The target was a DUF2922 domain-containing protein from Bacillaceae.

Target sequence: MSTRNLEMRFQNDENRTVTVRVPNPREDVTAEEISTVMDDILTHNVLSGTAHTIHTKVGARIVSRDIEDIAIP

Starting nanobody, numbered sequentially along the chain: QVQLQESGGGSVQAGGSLRLSCVASGSISRFSRIDWYRQAPGKQRELVAGIFRDGGTDYGDFVKGRFTISRDNAKNTVYLQMDSLKPEDTAVYYCAALLPESDDEWTEYWGHGTQVTVSS

A model of the two together, with the target as the first chain:
Amino acid sequence: MSTRNLEMRFQNDENRTVTVRVPNPREDVTAEEISTVMDDILTHNVLSGTAHTIHTKVGARIVSRDIEDIAIP
Amino acid sequence: QVQLQESGGGSVQAGGSLRLSCVASGSISRFSRIDWYRQAPGKQRELVAGIFRDGGTDYGDFVKGRFTISRDNAKNTVYLQMDSLKPEDTAVYYCAALLPESDDEWTEYWGHGTQVTVSS
């Protein structure tokens, strides 16, 4: 079984990385589309929270995982 | 894994109305925020409206009071009532839901989209 996740990474005011994960992203998603979504997240303050606010886009990545199940008699 | 399914799209003349629905496969009270986005051909996706768990709402500037987001927790559904539609509103409309996993990790789920076409 293989899975793909888009990870959008931000920095908060405690200098910690905050990650928003999108499962099964489109194969043709572009960096510009991702950056626009990240800007929306910052602008609309959509992450629920504590007093700690995200303020900076750190980056984005695609993380893929393949799983092969081994049947045990 | 959360499944989101949009419906209610279709064709309408300018000045008309449509109501979009986004149904989640689980309780929508789990999400910190649920949004509608749209994407027209050749354009970037843009936020249309969002609703927070506490009932607070956000709208894109182009909405200018024409659309209303709402939700029905009992039906696990979020609605977008679209009135006074213009040809510029023609786009695929997507539902997105944001699930907090921890202080530092969120998961955002997307539906497959529903087409809205507004003819002059």
């Amino acid at each position: 079984m293989s899975t793909r996740n888009l990870e959008m990474r931000f920095q908060n005011d405690e200098n910690r990385t905050v990650t928003v994960r999108v499962p099964n992203p489109r194969e043709d998603v572009t960096a510009e589309e991702i950056s626009t979504v990240m800007d929306d997240i910052l602008t609309h303050n959509v992450l629920s929270g504590t007093a700690h606010t995200i303020h900076t886009k750190v980056g984005a990545r695609i993380v893929s995982r393949d799983i092969e199940d081994i049947a045990i008699p | 894994q959360v499944q989101l399914q949009e419906s209610g799209g279709g064709s309408v003349q300018a000045g008309g109305s449509l109501r979009l629905s986004c149904v989640a496969s689980g309780s929508i009270s789990r999400f910190s925020r649920i949004d509608w986005y749209r994407q027209a051909p050749g354009k970037q996706r843009e936020l249309v409206a969002g609703i927070f768990r506490d009932g607070g709402t956000d709208y894109g500037d182009f909405v200018k009071g024409r659309f209303t987001i709402s939700r029905d927790n009992a039906k696990n559904t979020v609605y977008l009532q679209m009135d006074s539609l213009k040809p510029e509103d023609t786009a695929v409309y997507y539902c997105a839901a944001l699930l907090p996993e921890s202080d530092d990790e969120w998961t955002e789920y997307w539906g497959h989209g529903t087409q809205v076409t507004v003819s002059s």

All structures here were modeled, so every effect on binding is a prediction and none is a measurement.

The first mutant, D104Q in the binder's CDR3, was predicted to bind worse than the starting design. D104 had formed a salt bridge with target R16 and a backbone-to-backbone hydrogen bond with target T19. The mutant could not be placed reliably. Glutamine is neutral, so losing the charge pair was a plausible cause, and the starting design remained the incumbent.

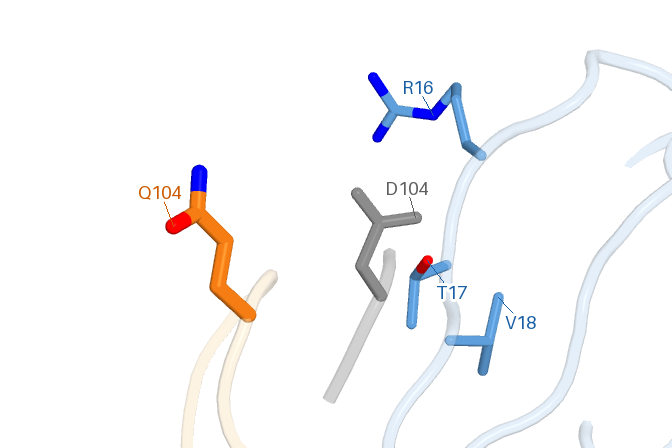
D104Q overlaid on the earlier pose near target R16, T17 and V18, with the old side chain gray, the new one orange and target residues blue. Throughout, dashed lines are the polar contacts of just the one model drawn; the text follows the consensus of the predictions, so the two can differ.

With F52A in CDR2 and T107N in CDR3, predicted affinity decreased. F52 had rested against target V46, whereas the small alanine made no lasting contact. T107 had packed against target P23, while asparagine only grazed target R21. Binder D58 also lost its hydrogen bond to target H44. Either substitution could have been responsible.

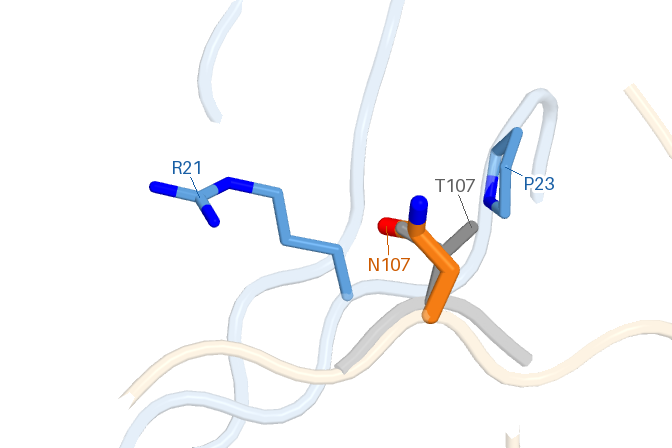
T107N beside target R21 and P23.

W106D, in CDR3, sent computed binding sharply down. The tryptophan had lain against target V20 and L47 while its backbone hydrogen-bonded to those of target T19 and R21. With aspartate, no dependable binding mode emerged. A small, charged side chain was probably a poor cover for this hydrophobic patch.

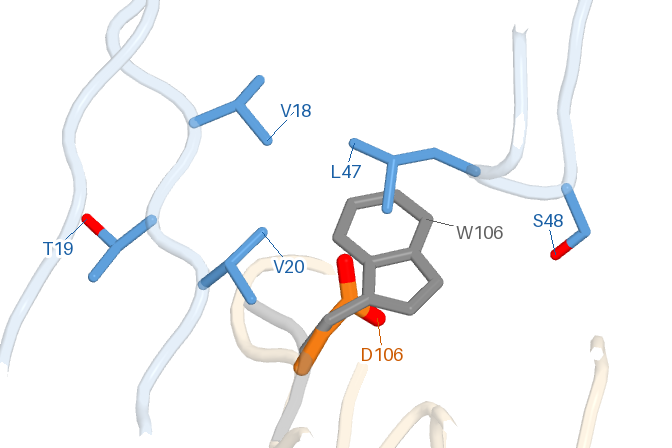
W106D overlaid on the earlier pose, with target V18, T19, V20, L47 and S48.

The mutant combining D104S and T107Q was less likely to bind, by the model, and its position on the target was uncertain. Serine removed the charge that had paired with target R16, and glutamine put a longer polar chain where threonine had met target P23. Their effects could not be separated.

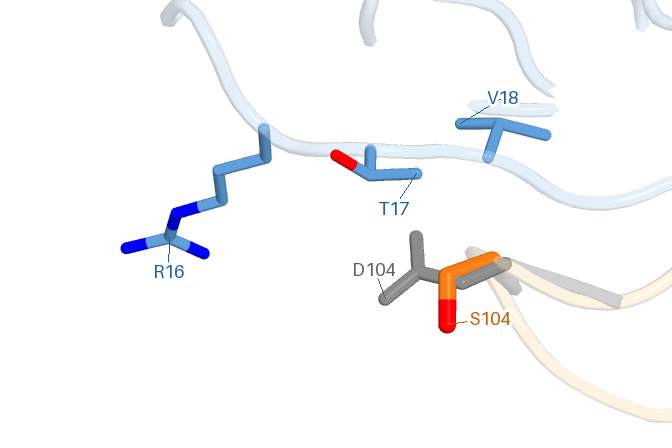
D104S near target R16, T17 and V18.

Predicted affinity decreased steeply for S32D in CDR1 together with T107H. Binder S32 had only brushed target S48, while T107 had sat against target P23. The new charge or the bulkier ring may have disturbed the fit, but the model offered no trustworthy complex to show which.

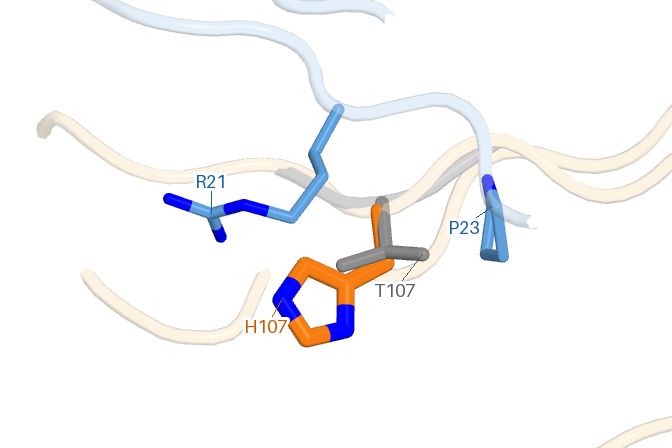
T107H overlaid on the earlier pose beside target R21 and P23.

T107D alone was predicted to bind much worse, again with an unresolved pose. Target R21 was nearby, yet adding a negative charge brought no benefit. The result suggested that threonine's fit against the nonpolar ring of target P23 mattered more than a possible charge pair.

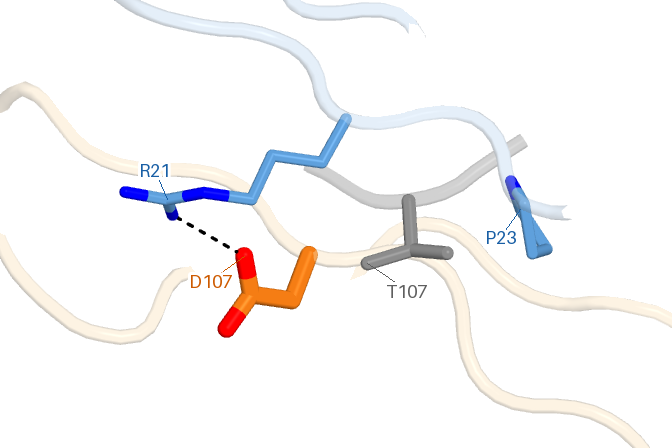
T107D with target R21 and P23.

When D58I in CDR2 was paired with D104P, computed binding went far down and the docking became unreliable. Isoleucine could not replace the side-chain hydrogen bond from D58 to target H44. Proline lacks both the charge that had engaged target R16 and a backbone NH, so it may also have disrupted pairing with target T19.

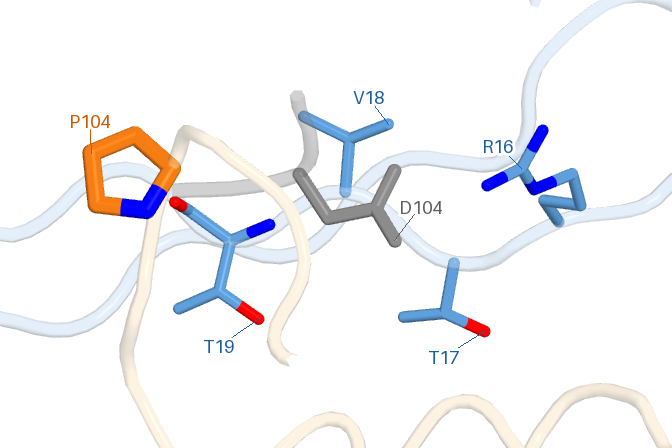
D104P alongside target R16, T17, V18 and T19.

The CDR3 substitutions T107Y and Y109R made the nanobody far less likely to bind, by the model. Both original residues had packed against target P23, and the mutant found no convincing placement. A large ring at one position and a flexible cation at the other may have spoiled that shared contact.

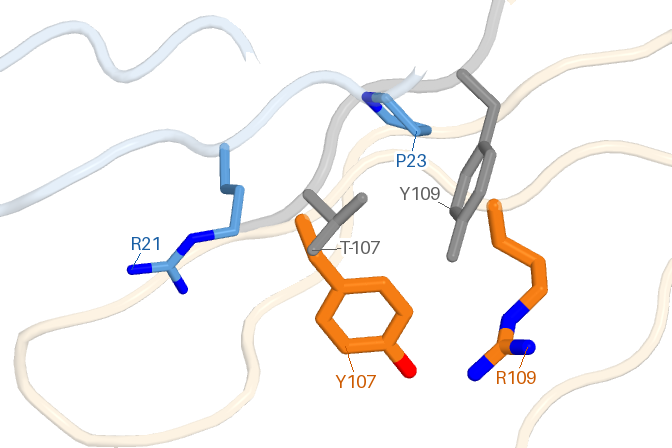
T107Y and Y109R near target R21 and P23.

Y109H by itself caused a large decrease in predicted affinity, leaving the complex poorly defined. Aromatic rings often stack well on proline, as Y109 may have done on target P23. Histidine's smaller, more polar ring was apparently an inadequate replacement.

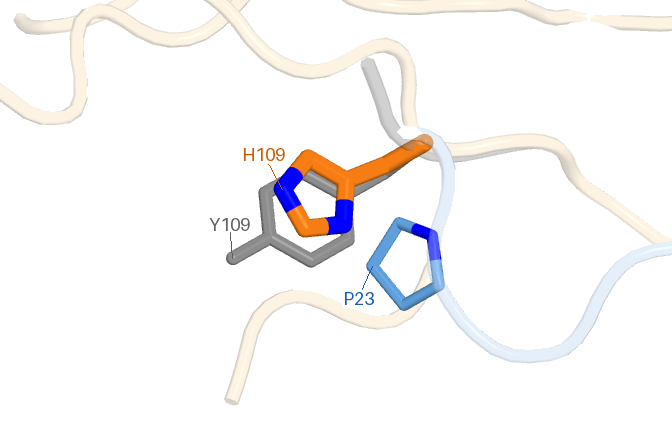
Y109H overlaid on the earlier pose next to target P23.

A mutant with P100Y and E105R, both in CDR3, was predicted to bind far worse and had no well-supported pose. Binder P100 had made no consistent target contact, though it may have shaped the loop. E105 had formed a salt bridge with target R21, so reversing its charge could have turned attraction into repulsion.

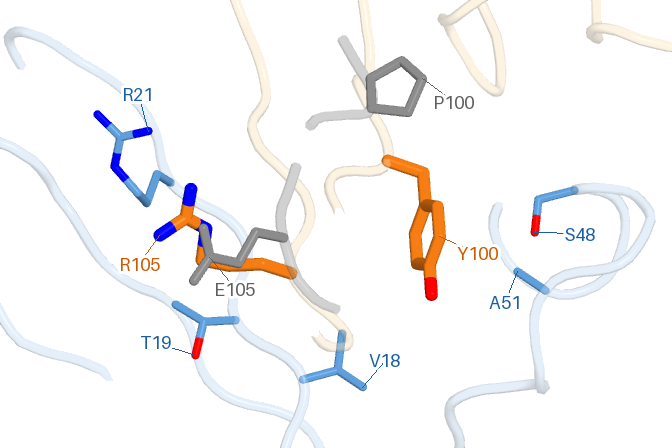
E105R and P100Y with target V18, T19, R21, S48 and A51.

With D104E and W106F, predicted affinity increased. The longer glutamate kept the salt bridge to target R16 and added packing against R16 and V18. Phenylalanine retained the contacts with target V20 and L47 and also met V18 and T50. Both positions preserved their backbone hydrogen bonds, and binder W110 now lay against target V22. Keeping the charge and aromatic character while adjusting shape seemed to improve the fit, although neither substitution could be credited alone. This mutant became the incumbent, and both substitutions were carried forward.

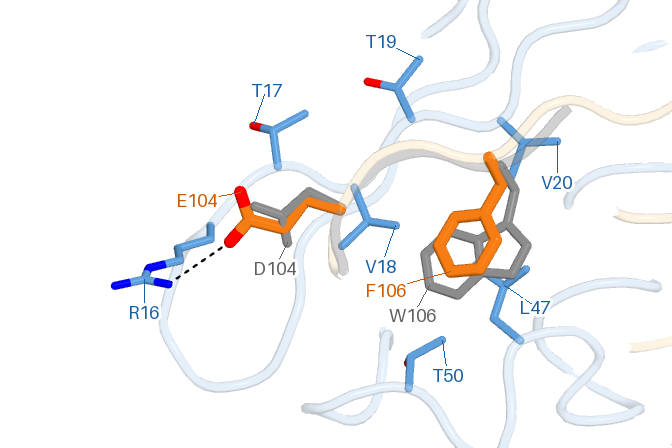
W106F and D104E among target R16, T17, V18, T19, V20, L47 and T50.

Computed binding went down relative to that incumbent with F52G and Y59F in CDR2. F52 had by then been packing against target S48, and glycine kept no stable contact. Position 59 skimmed target H44 with either ring, while binder W110 lost its contact with target V22. Removing the F52 ring was the more visible change, but it was not tested alone.

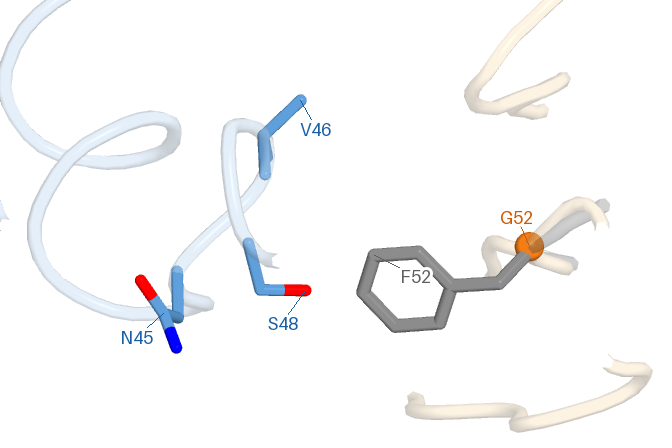
F52G near target N45, V46 and S48.

R33S in CDR1, combined with E105R, was much less likely to bind, by the model, and could not be positioned with any certainty. Binder R33 had hydrogen-bonded to the backbone of target H44 and packed against V46, a reach that serine lacks. E105 only lightly touched target T19 and R21 in this incumbent, but arginine there might still have been repelled by R21.

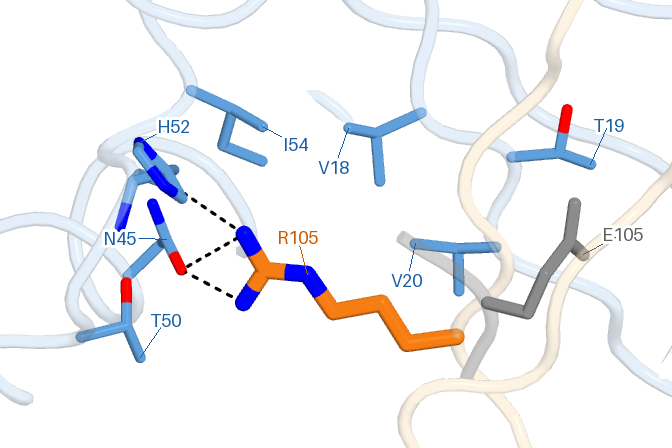
E105R shown with target V18, T19, V20, N45, T50, H52 and I54.

For T107V, computed binding went down steeply, and the pose was indeterminate. Valine has nearly the shape of threonine, with a methyl in place of the hydroxyl, so packing against target P23 did not explain the loss. The hydroxyl may have helped organize the loop.

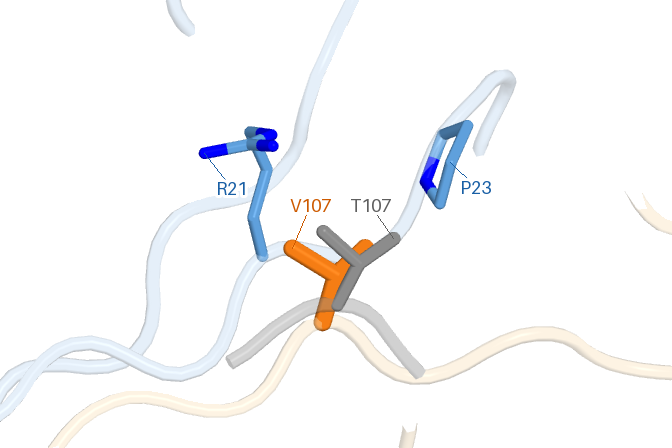
T107V overlaid on the earlier pose beside target R21 and P23.

G56R, in CDR2, was predicted to bind better. Glycine had had no regular contact, and arginine made only a glancing one with target S48, while binder P100 gained packing against target T50. So faint a direct contact hardly accounted for the gain, which may have come from a small shift in the loops. R56 joined the incumbent.

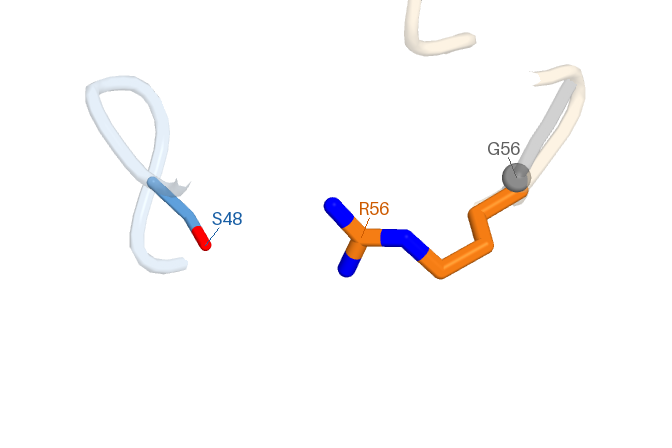
G56R next to target S48.

Predicted affinity decreased with D35N in CDR1 and Y109F. Position 35 still barely reached target V46, and phenylalanine packed against target P23 as tyrosine had, but the contact between binder P100 and target T50 disappeared. The nearly unchanged local contacts left it unclear whether the lost charge or the lost hydroxyl mattered.

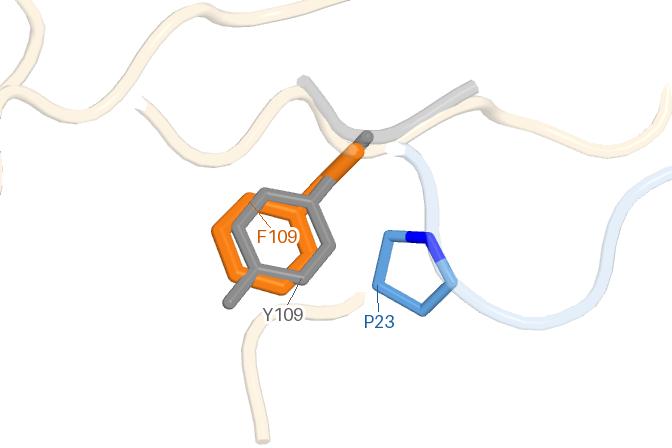
Y109F beside target P23.

E105D left computed binding about the same. The incumbent's glutamate formed a salt bridge with target R21, and the shorter aspartate did too, suggesting that charge mattered more than length here. E105 was retained.

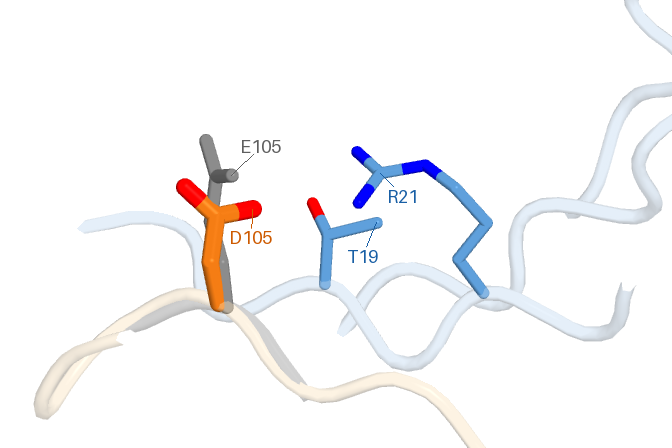
E105D with target T19 and R21.

E108L, in CDR3, made the nanobody more likely to bind, by the model. The glutamate's contact had been a backbone-to-backbone hydrogen bond with target R21. Leucine preserved it and added packing against target V20 and V22, probably because a nonpolar side chain suited those valines better than a carboxylate. The substitution was kept.

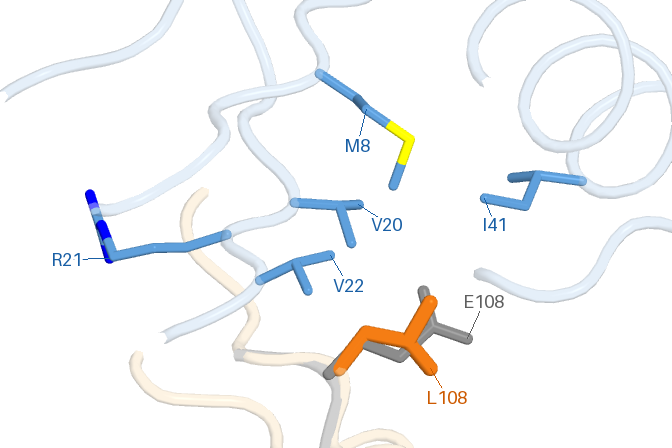
E108L among target M8, V20, R21, V22 and I41.

That mutant was the best design overall. It carried G56R, D104E, W106F and E108L, had a confidently modeled interface, and was predicted to bind far better than the starting nanobody.

Final sequence: QVQLQESGGGSVQAGGSLRLSCVASGSISRFSRIDWYRQAPGKQRELVAGIFRDGRTDYGDFVKGRFTISRDNAKNTVYLQMDSLKPEDTAVYYCAALLPESDEEFTLYWGHGTQVTVSS

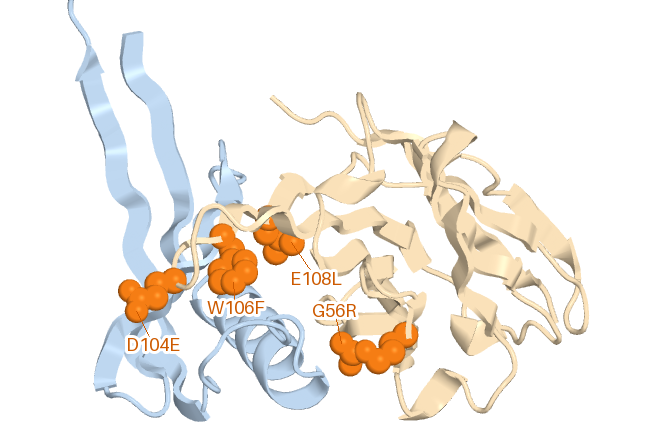
The final complex, with the target pale blue, the binder pale orange and the side chains that differ from the start as orange spheres.

Taken together, the predictions favored a CDR3 that ran along the target's R16 to P23 strand, with backbone hydrogen bonds from binder positions 104, 106 and 108 to target T19 and R21. They favored acidic side chains at 104 and 105 to meet target R16 and R21, with either length tolerated at 105. Hydrophobic residues suited the positions that followed: phenylalanine at 106 against target V18, V20, L47 and T50, and leucine at 108 against V20 and V22. Around target P23, the model preferred T107 and Y109 to every replacement tried.

Beyond that strand, binder R33 and L98 covered target V46, F52 met target S48, and D58 hydrogen-bonded to target H44, while framework Q44 and L47 rested on the target's helical surface. Their individual contributions were never isolated. Arginine was favored at 56 for reasons the contacts left unclear. The predictions argued against neutralizing 104, placing aspartate at 106, or assuming that a conservative substitution beside target P23 would be harmless. More tentatively, since these changes came only in pairs, they also disfavored a positive charge at 105 and small side chains at 33 or 52.